# Reshaping a nanobody against a Desulfobacterales monooxygenase

The surface this nanobody covers is a mostly helical face of an antibiotic biosynthesis monooxygenase from Desulfobacterales. It offers a small hydrophobic patch among threonines, bordered by charged side chains.

Target sequence: MIIVIFRMEVLVVKRKEFLQTAPVILSTASREPGCLTHNFGQDLEGENRFIVVQTWENQSGLDAYWCSDRFGTFMGTFHLLKNKPTIEIHAVSFTSGMEAIKAARSRVESMDTKSQQKPSQRSAK

Starting nanobody, numbered sequentially rather than by an antibody scheme: QVQLQESGGGVVGPGGSLRLACAFSGRTSSIRAVAWFRQTPGEERDFVAAIFRSDGLTSYGDFVEGRFTITRDNAKNTVNLQMNFLKPEDTADYYCAAYARGSDGYYYWYWGQGTQVTVSS

Computed backbone of the complex, before any changes:
Amino acid sequence: MIIVIFRMEVLVVKRKEFLQTAPVILSTASREPGCLTHNFGQDLEGENRFIVVQTWENQSGLDAYWCSDRFGTFMGTFHLLKNKPTIEIHAVSFTSGMEAIKAARSRVESMDTKSQQKPSQRSAK
Amino acid sequence: QVQLQESGGGVVGPGGSLRLACAFSGRTSSIRAVAWFRQTPGEERDFVAAIFRSDGLTSYGDFVEGRFTITRDNAKNTVNLQMNFLKPEDTADYYCAAYARGSDGYYYWYWGQGTQVTVSS
């Protein structure tokens, strides 16, 4: 699974045009082959900052989308931005939820103190 | 560049139907998407529907609720919006817009003049 995060800061004078444009151009993204989720949101800490978060099954679907005319059309909006968008791409080998927090807290409470145990006792393969 | 002409607006009773048309001229090969927006006085334009050139995918605003259909006729260089089950809340100026690549490589909306739709009780 792959997570893609776009962060965009829009020129103040272009905010109206951006809001008329980007939601429309990205509106079919969730229907792209291999796209699992697509969310477009405003950052509450900055009125001209916007975030797109997507999850993808695999790299092949994502590569096909990036090479598509639809994504090229979205890239055509970048002149509305203060700077080029920032892009984060994360390859995910596993997913967890609240149980990860509970597990971490249980490990800290372990009775097994500073013995000669090595960290590899908790390593995955 | 790209020029747009809307038609088909008018007055209709609740539950009625209208068909809007948008005709394109000029550099139509630069068009990547065509959309309809609507605007009521004192409000910002709302997204109604879009159709994409490359694959014909469509998208609709949430308030459409399956009542409108956007279609493209490539032979006539037109995009149509079939509006069914019209409600008083659908009363607005409807604008056709083409999202097209400019000579600088960036994309711009080219807007029609708008056509009024009135759903009267």

At the start, the binder's Phe37, Phe47, Phe52, Tyr99 and Trp109 cover the target's hydrophobic Val24 and Ile25, while binder Asp55 pairs with target Arg70. Every structure and binding outcome here is a prediction from modeling, not a measurement.

## 1. R32H+Y99V

R32H+Y99V is predicted to give a far worse binder than the starting design. Originally, Arg32 in CDR1 rests on target Thr73, and Tyr99 in CDR3 spans target Thr21, Ile25 and Thr73. The candidate cannot be placed reliably, so contacts cannot show which change is responsible. Both are dropped.

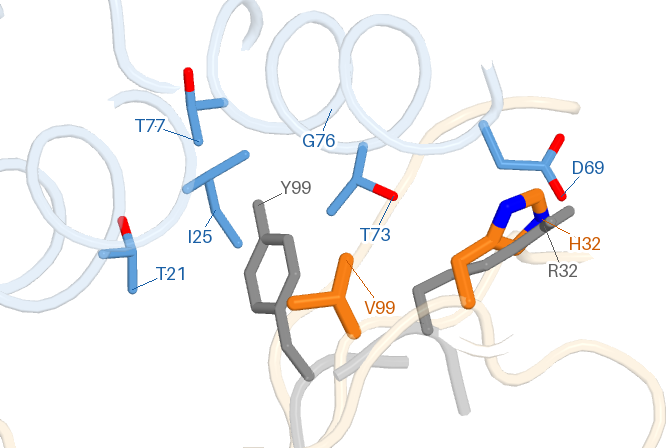
R32H+Y99V near target Thr21, Ile25 and Thr73, with old side chains gray, new ones orange and target residues blue. Only one of the repeated predictions is pictured each time, with dashes for its possible hydrogen bonds; the text follows the consensus of the predictions, so the two can differ.

## 2. Y99L+Y108T

After Y99L+Y108T, predicted affinity is about the same. The smaller Leu99 keeps target Ile25 but gives up Thr21 and Thr73. Binder position 108 only grazes the target, first at His79 and now at Glu17. A new hydrogen bond from binder Trp109 to the target's Gln20 backbone may offset the lost packing. The starting design stays.

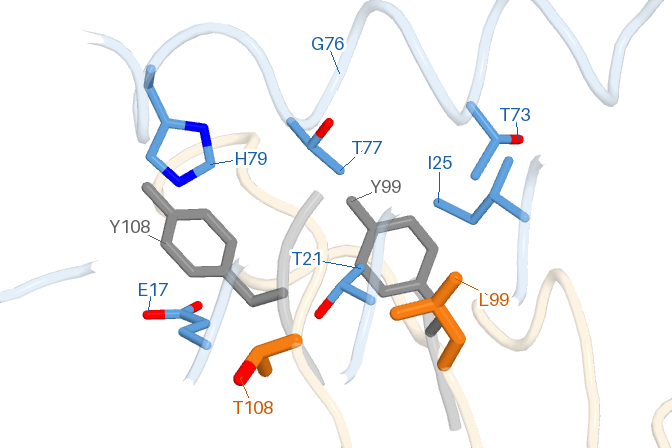
Y99L+Y108T with target Glu17, Thr21, Ile25, Thr73 and His79.

## 3. R32K+F52W

R32K+F52W stabilizes the modeled complex. Lys32 keeps the arginine's contact with target Thr73 and adds a salt bridge to Asp69. In CDR2, Phe52 lies against target Ile25 and Thr28, whereas the larger Trp52 reaches Ile25, Arg70 and Thr73. Charge pairing and broader coverage could each contribute, and both changes carry forward.

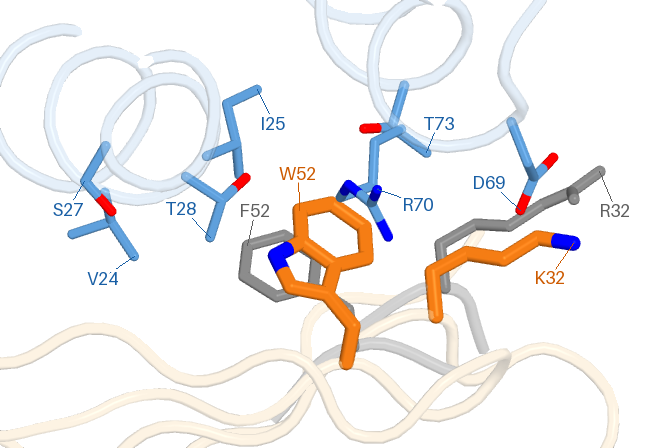
R32K+F52W with target Ile25, Thr28, Asp69, Arg70 and Thr73.

## 4. D55K

The D55K candidate is expected to engage the target far less strongly than the best design so far. Binder Asp55 forms a salt bridge with target Arg70, and with lysine there, no dependable binding arrangement emerges. Reversing the charge plausibly turns attraction into repulsion. Aspartate stays.

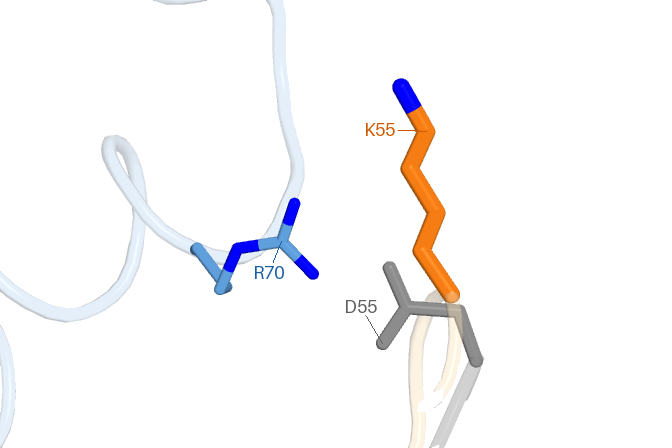
D55K, laid onto the earlier design's pose, beside target Arg70.

## 5. K32Y+D55Y

K32Y+D55Y is predicted to make a looser binder than the best design so far. Tyr32 sits against target Ile25 and Thr73, while Tyr55 meets target Thr28, Arg31 and Arg70 and hydrogen-bonds to the target's Glu32. However, the salt bridges to target Asp69 and Arg70 vanish, and the binder shifts, lifting its Phe37 and Phe47 off target Val24. The new packing apparently cannot repay these losses, and neither change is kept.

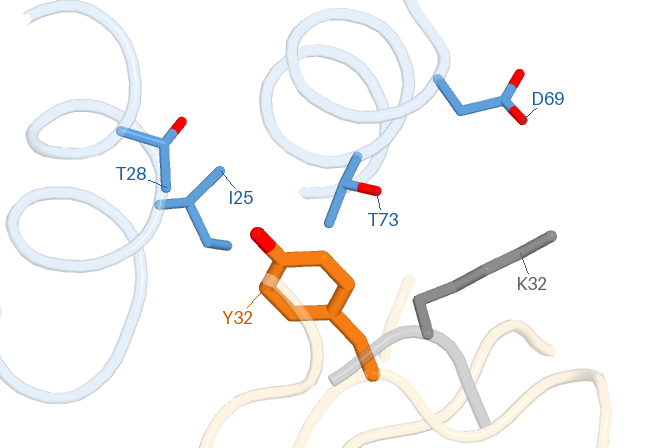
K32Y with target Ile25, Thr28, Asp69 and Thr73.

## 6. W109F

By the modeling, W109F probably gives a better binder. Trp109 covers target Thr21 and Val24 and hydrogen-bonds to Thr21 and the Gln20 backbone. Phenylalanine lacks the indole's hydrogen-bond donor, but nestles against Gln20, Thr21 and Val24. Fit may matter more here than those hydrogen bonds. Phe109 carries forward.

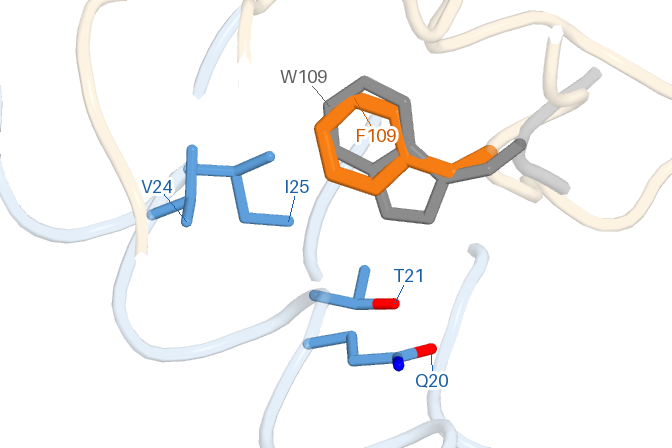
W109F with target Gln20, Thr21 and Val24.

## 7. A33V+Y107P

After A33V+Y107P, computed affinity is higher. Ala33 has no consistent contact, whereas Val33 reaches target Ile25. Tyr107 touches target Thr73 and Gly76, with a backbone hydrogen bond to the latter; Pro107 stays on Gly76 and makes a backbone hydrogen bond to target His79 instead. Valine may fill a hydrophobic gap while proline stiffens CDR3. Both carry forward.

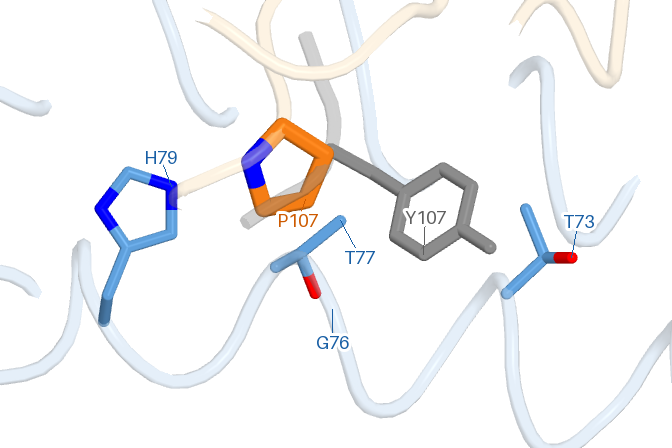
Y107P with target Thr73, Gly76, Thr77 and His79.

## 8. Y106W+F109L

Y106W+F109L greatly destabilizes the predicted complex. Trp106 touches target His79 just as tyrosine does, but Leu109 only brushes target Gln20 and Thr21 and leaves Val24. Binder Val33 also loses target Ile25. Removing the ring at 109 is a plausible cause, although Trp106 may share the blame. The candidate is set aside.

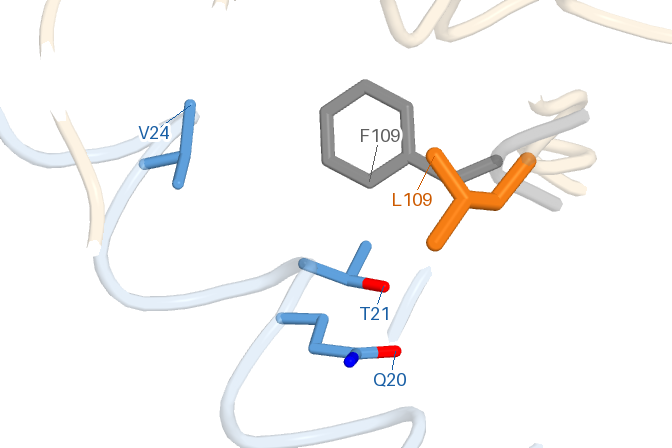
F109L with target Gln20, Thr21 and Val24.

## 9. L57V

The L57V candidate is predicted to engage the target about as strongly as the best design so far. Leu57 lies across target Thr28, Arg31 and Arg70. The shorter valine loses Arg31, and binder Trp52 loses its hydrogen bond to target Thr28, suggesting that these contacts are dispensable. Leucine stays.

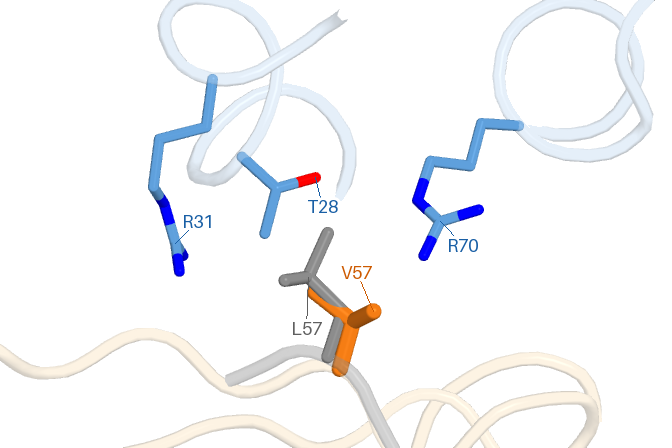
L57V with target Thr28, Arg31 and Arg70.

## 10. Y99E

Y99E is expected to make the binder neither appreciably tighter nor looser. Glu99 keeps target Thr21 and Ile25 but loses Thr73 and the tyrosine's hydrogen bond to the Thr77 backbone. Binder Val33 and Ala35 now meet target Val24, which may compensate. Tyrosine stays.

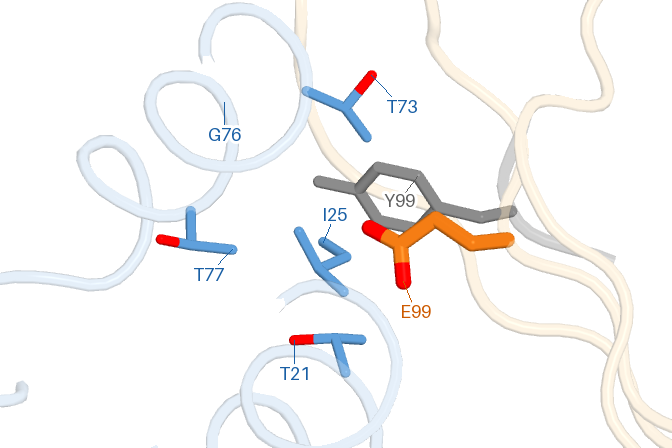
Y99E with target Thr21, Ile25, Thr73 and Thr77.

## 11. L57Y+Y99T

L57Y+Y99T gives what is computed to be a far worse binder. It replaces Leu57, which contacts target Thr28, Arg31 and Arg70, together with Tyr99, which covers target Thr21, Ile25 and Thr73. No trustworthy pose results, so the cause remains unresolved. Both changes are dropped.

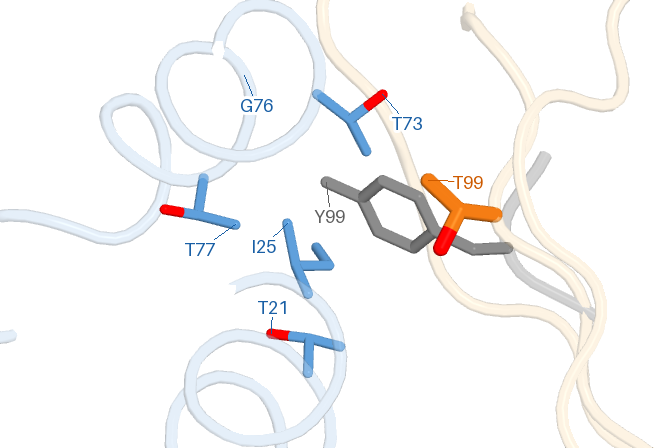
Y99T with target Thr21, Ile25 and Thr73.

## 12. K32L+T58E

After K32L+T58E, predicted affinity is lower. Leu32 still touches target Thr73 but cannot form lysine's salt bridge with Asp69. Glu58 preserves threonine's backbone hydrogen bond to target Arg31. The missing charge pair seems the likelier cause, though this candidate does not isolate it. Neither change is kept.

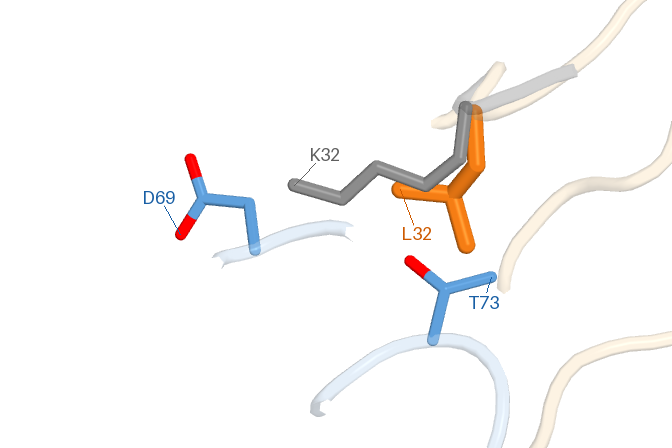
K32L with target Asp69 and Thr73.

## 13. Y99Q

Y99Q strongly destabilizes the modeled complex. Tyr99 has a defined seat on target Thr21, Ile25 and Thr73, but the glutamine candidate finds no convincing placement and is discarded. Since the similarly sized glutamate is tolerated, the contacts do not explain this result.

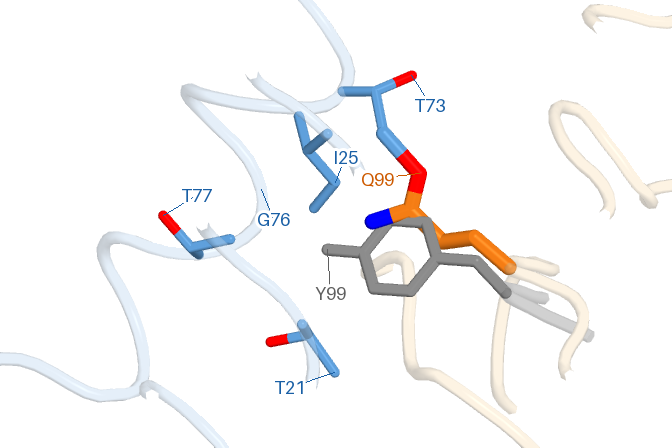
Y99Q with target Thr21, Ile25 and Thr73.

## 14. Y99I

The Y99I candidate is predicted to engage the target more strongly than the best design so far. Ile99 keeps target Thr21 and Ile25 and adds Val24, giving up Thr73 and the hydrogen bond to Thr77. Binder Val33 moves from target Ile25 to Val24, and binder Trp52 gains packing against target Thr28.

Isoleucine's particular shape may suit this patch. Hydrophobicity alone is an incomplete explanation, since the leucine and valine candidates bring no gain, albeit alongside other changes in an earlier design. Ile99 carries forward.

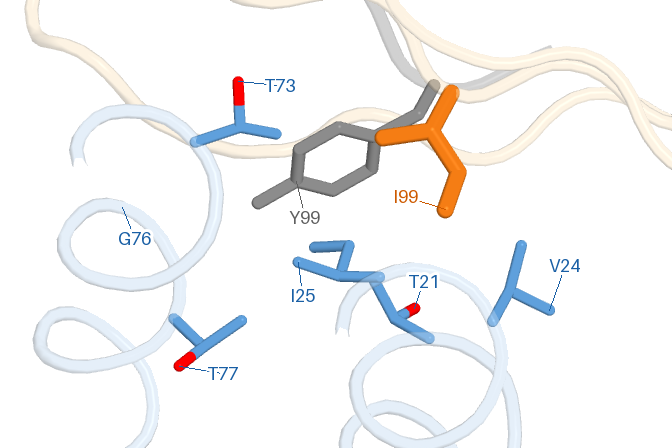
Y99I with target Thr21, Val24 and Ile25.

## 15. P107Y

P107Y is expected to make a much looser binder. Pro107 now sits against target Thr21, Gly76 and Thr77, while the restored tyrosine touches Thr73 and Gly76. Along CDR3, Arg101, Asp104 and Tyr106 lose contacts with target Gly72, His79 and Lys14, respectively. This isolated reversal suggests that proline organizes the surrounding loop, and Pro107 stays.

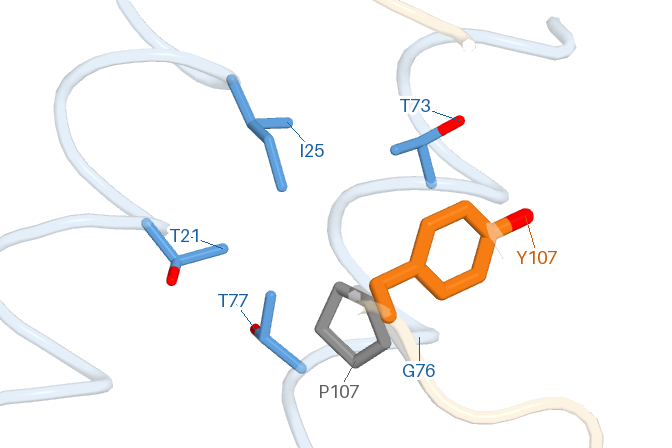
P107Y with target Thr21, Thr73, Gly76 and Thr77.

## 16. T58A

T58A is predicted to be a roughly neutral change. Ala58 loses threonine's side-chain hydrogen bond to target Arg31 but keeps the backbone one, and binder Ser59 gains a hydrogen bond to the target's Ser27 backbone. The threonine hydroxyl appears dispensable, but the change is not adopted.

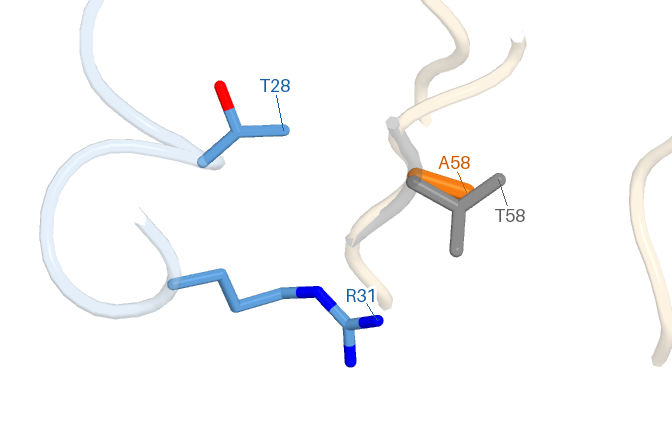
T58A with target Thr28 and Arg31.

## The resulting design

The best design overall is candidate 14, carrying R32K+A33V+F52W+Y99I+Y107P+W109F. It is predicted to bind far better than the start, with a confidently modeled interface.

Final sequence: QVQLQESGGGVVGPGGSLRLACAFSGRTSSIKVVAWFRQTPGEERDFVAAIWRSDGLTSYGDFVEGRFTITRDNAKNTVNLQMNFLKPEDTADYYCAAIARGSDGYPYFYWGQGTQVTVSS

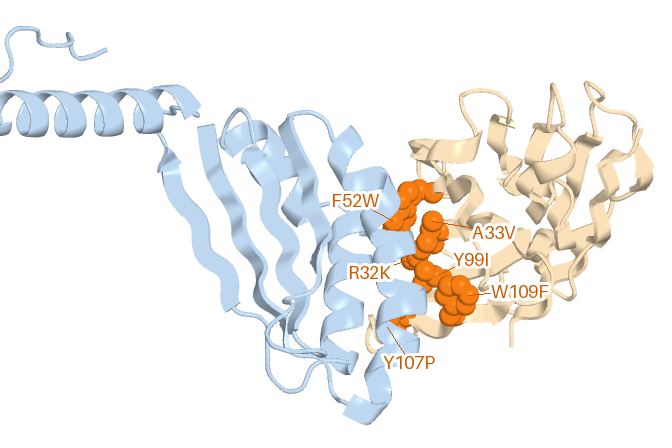
The final complex, with the target pale blue, the binder pale orange and side chains that differ from the start as orange spheres.

## What this target wants

The predictions favor close-fitting nonpolar side chains over target Thr21, Val24 and Ile25. The binder's Ile99 and Phe109 each help as single changes, while Val33 and Trp52 have support only as members of pairs.

At the charged border, they favor lysine at binder position 32, facing target Asp69, and aspartate at 55, facing target Arg70. They also favor proline at binder position 107, against target Gly76 and Thr77. Binder positions 57 and 58 tolerate smaller side chains.

The predictions argue against giving up those salt bridges, restoring tyrosine at 107, placing glutamine at 99, or combining Trp106 with Leu109. Similar side chains fare very differently at binder position 99, so each needs its own evaluation.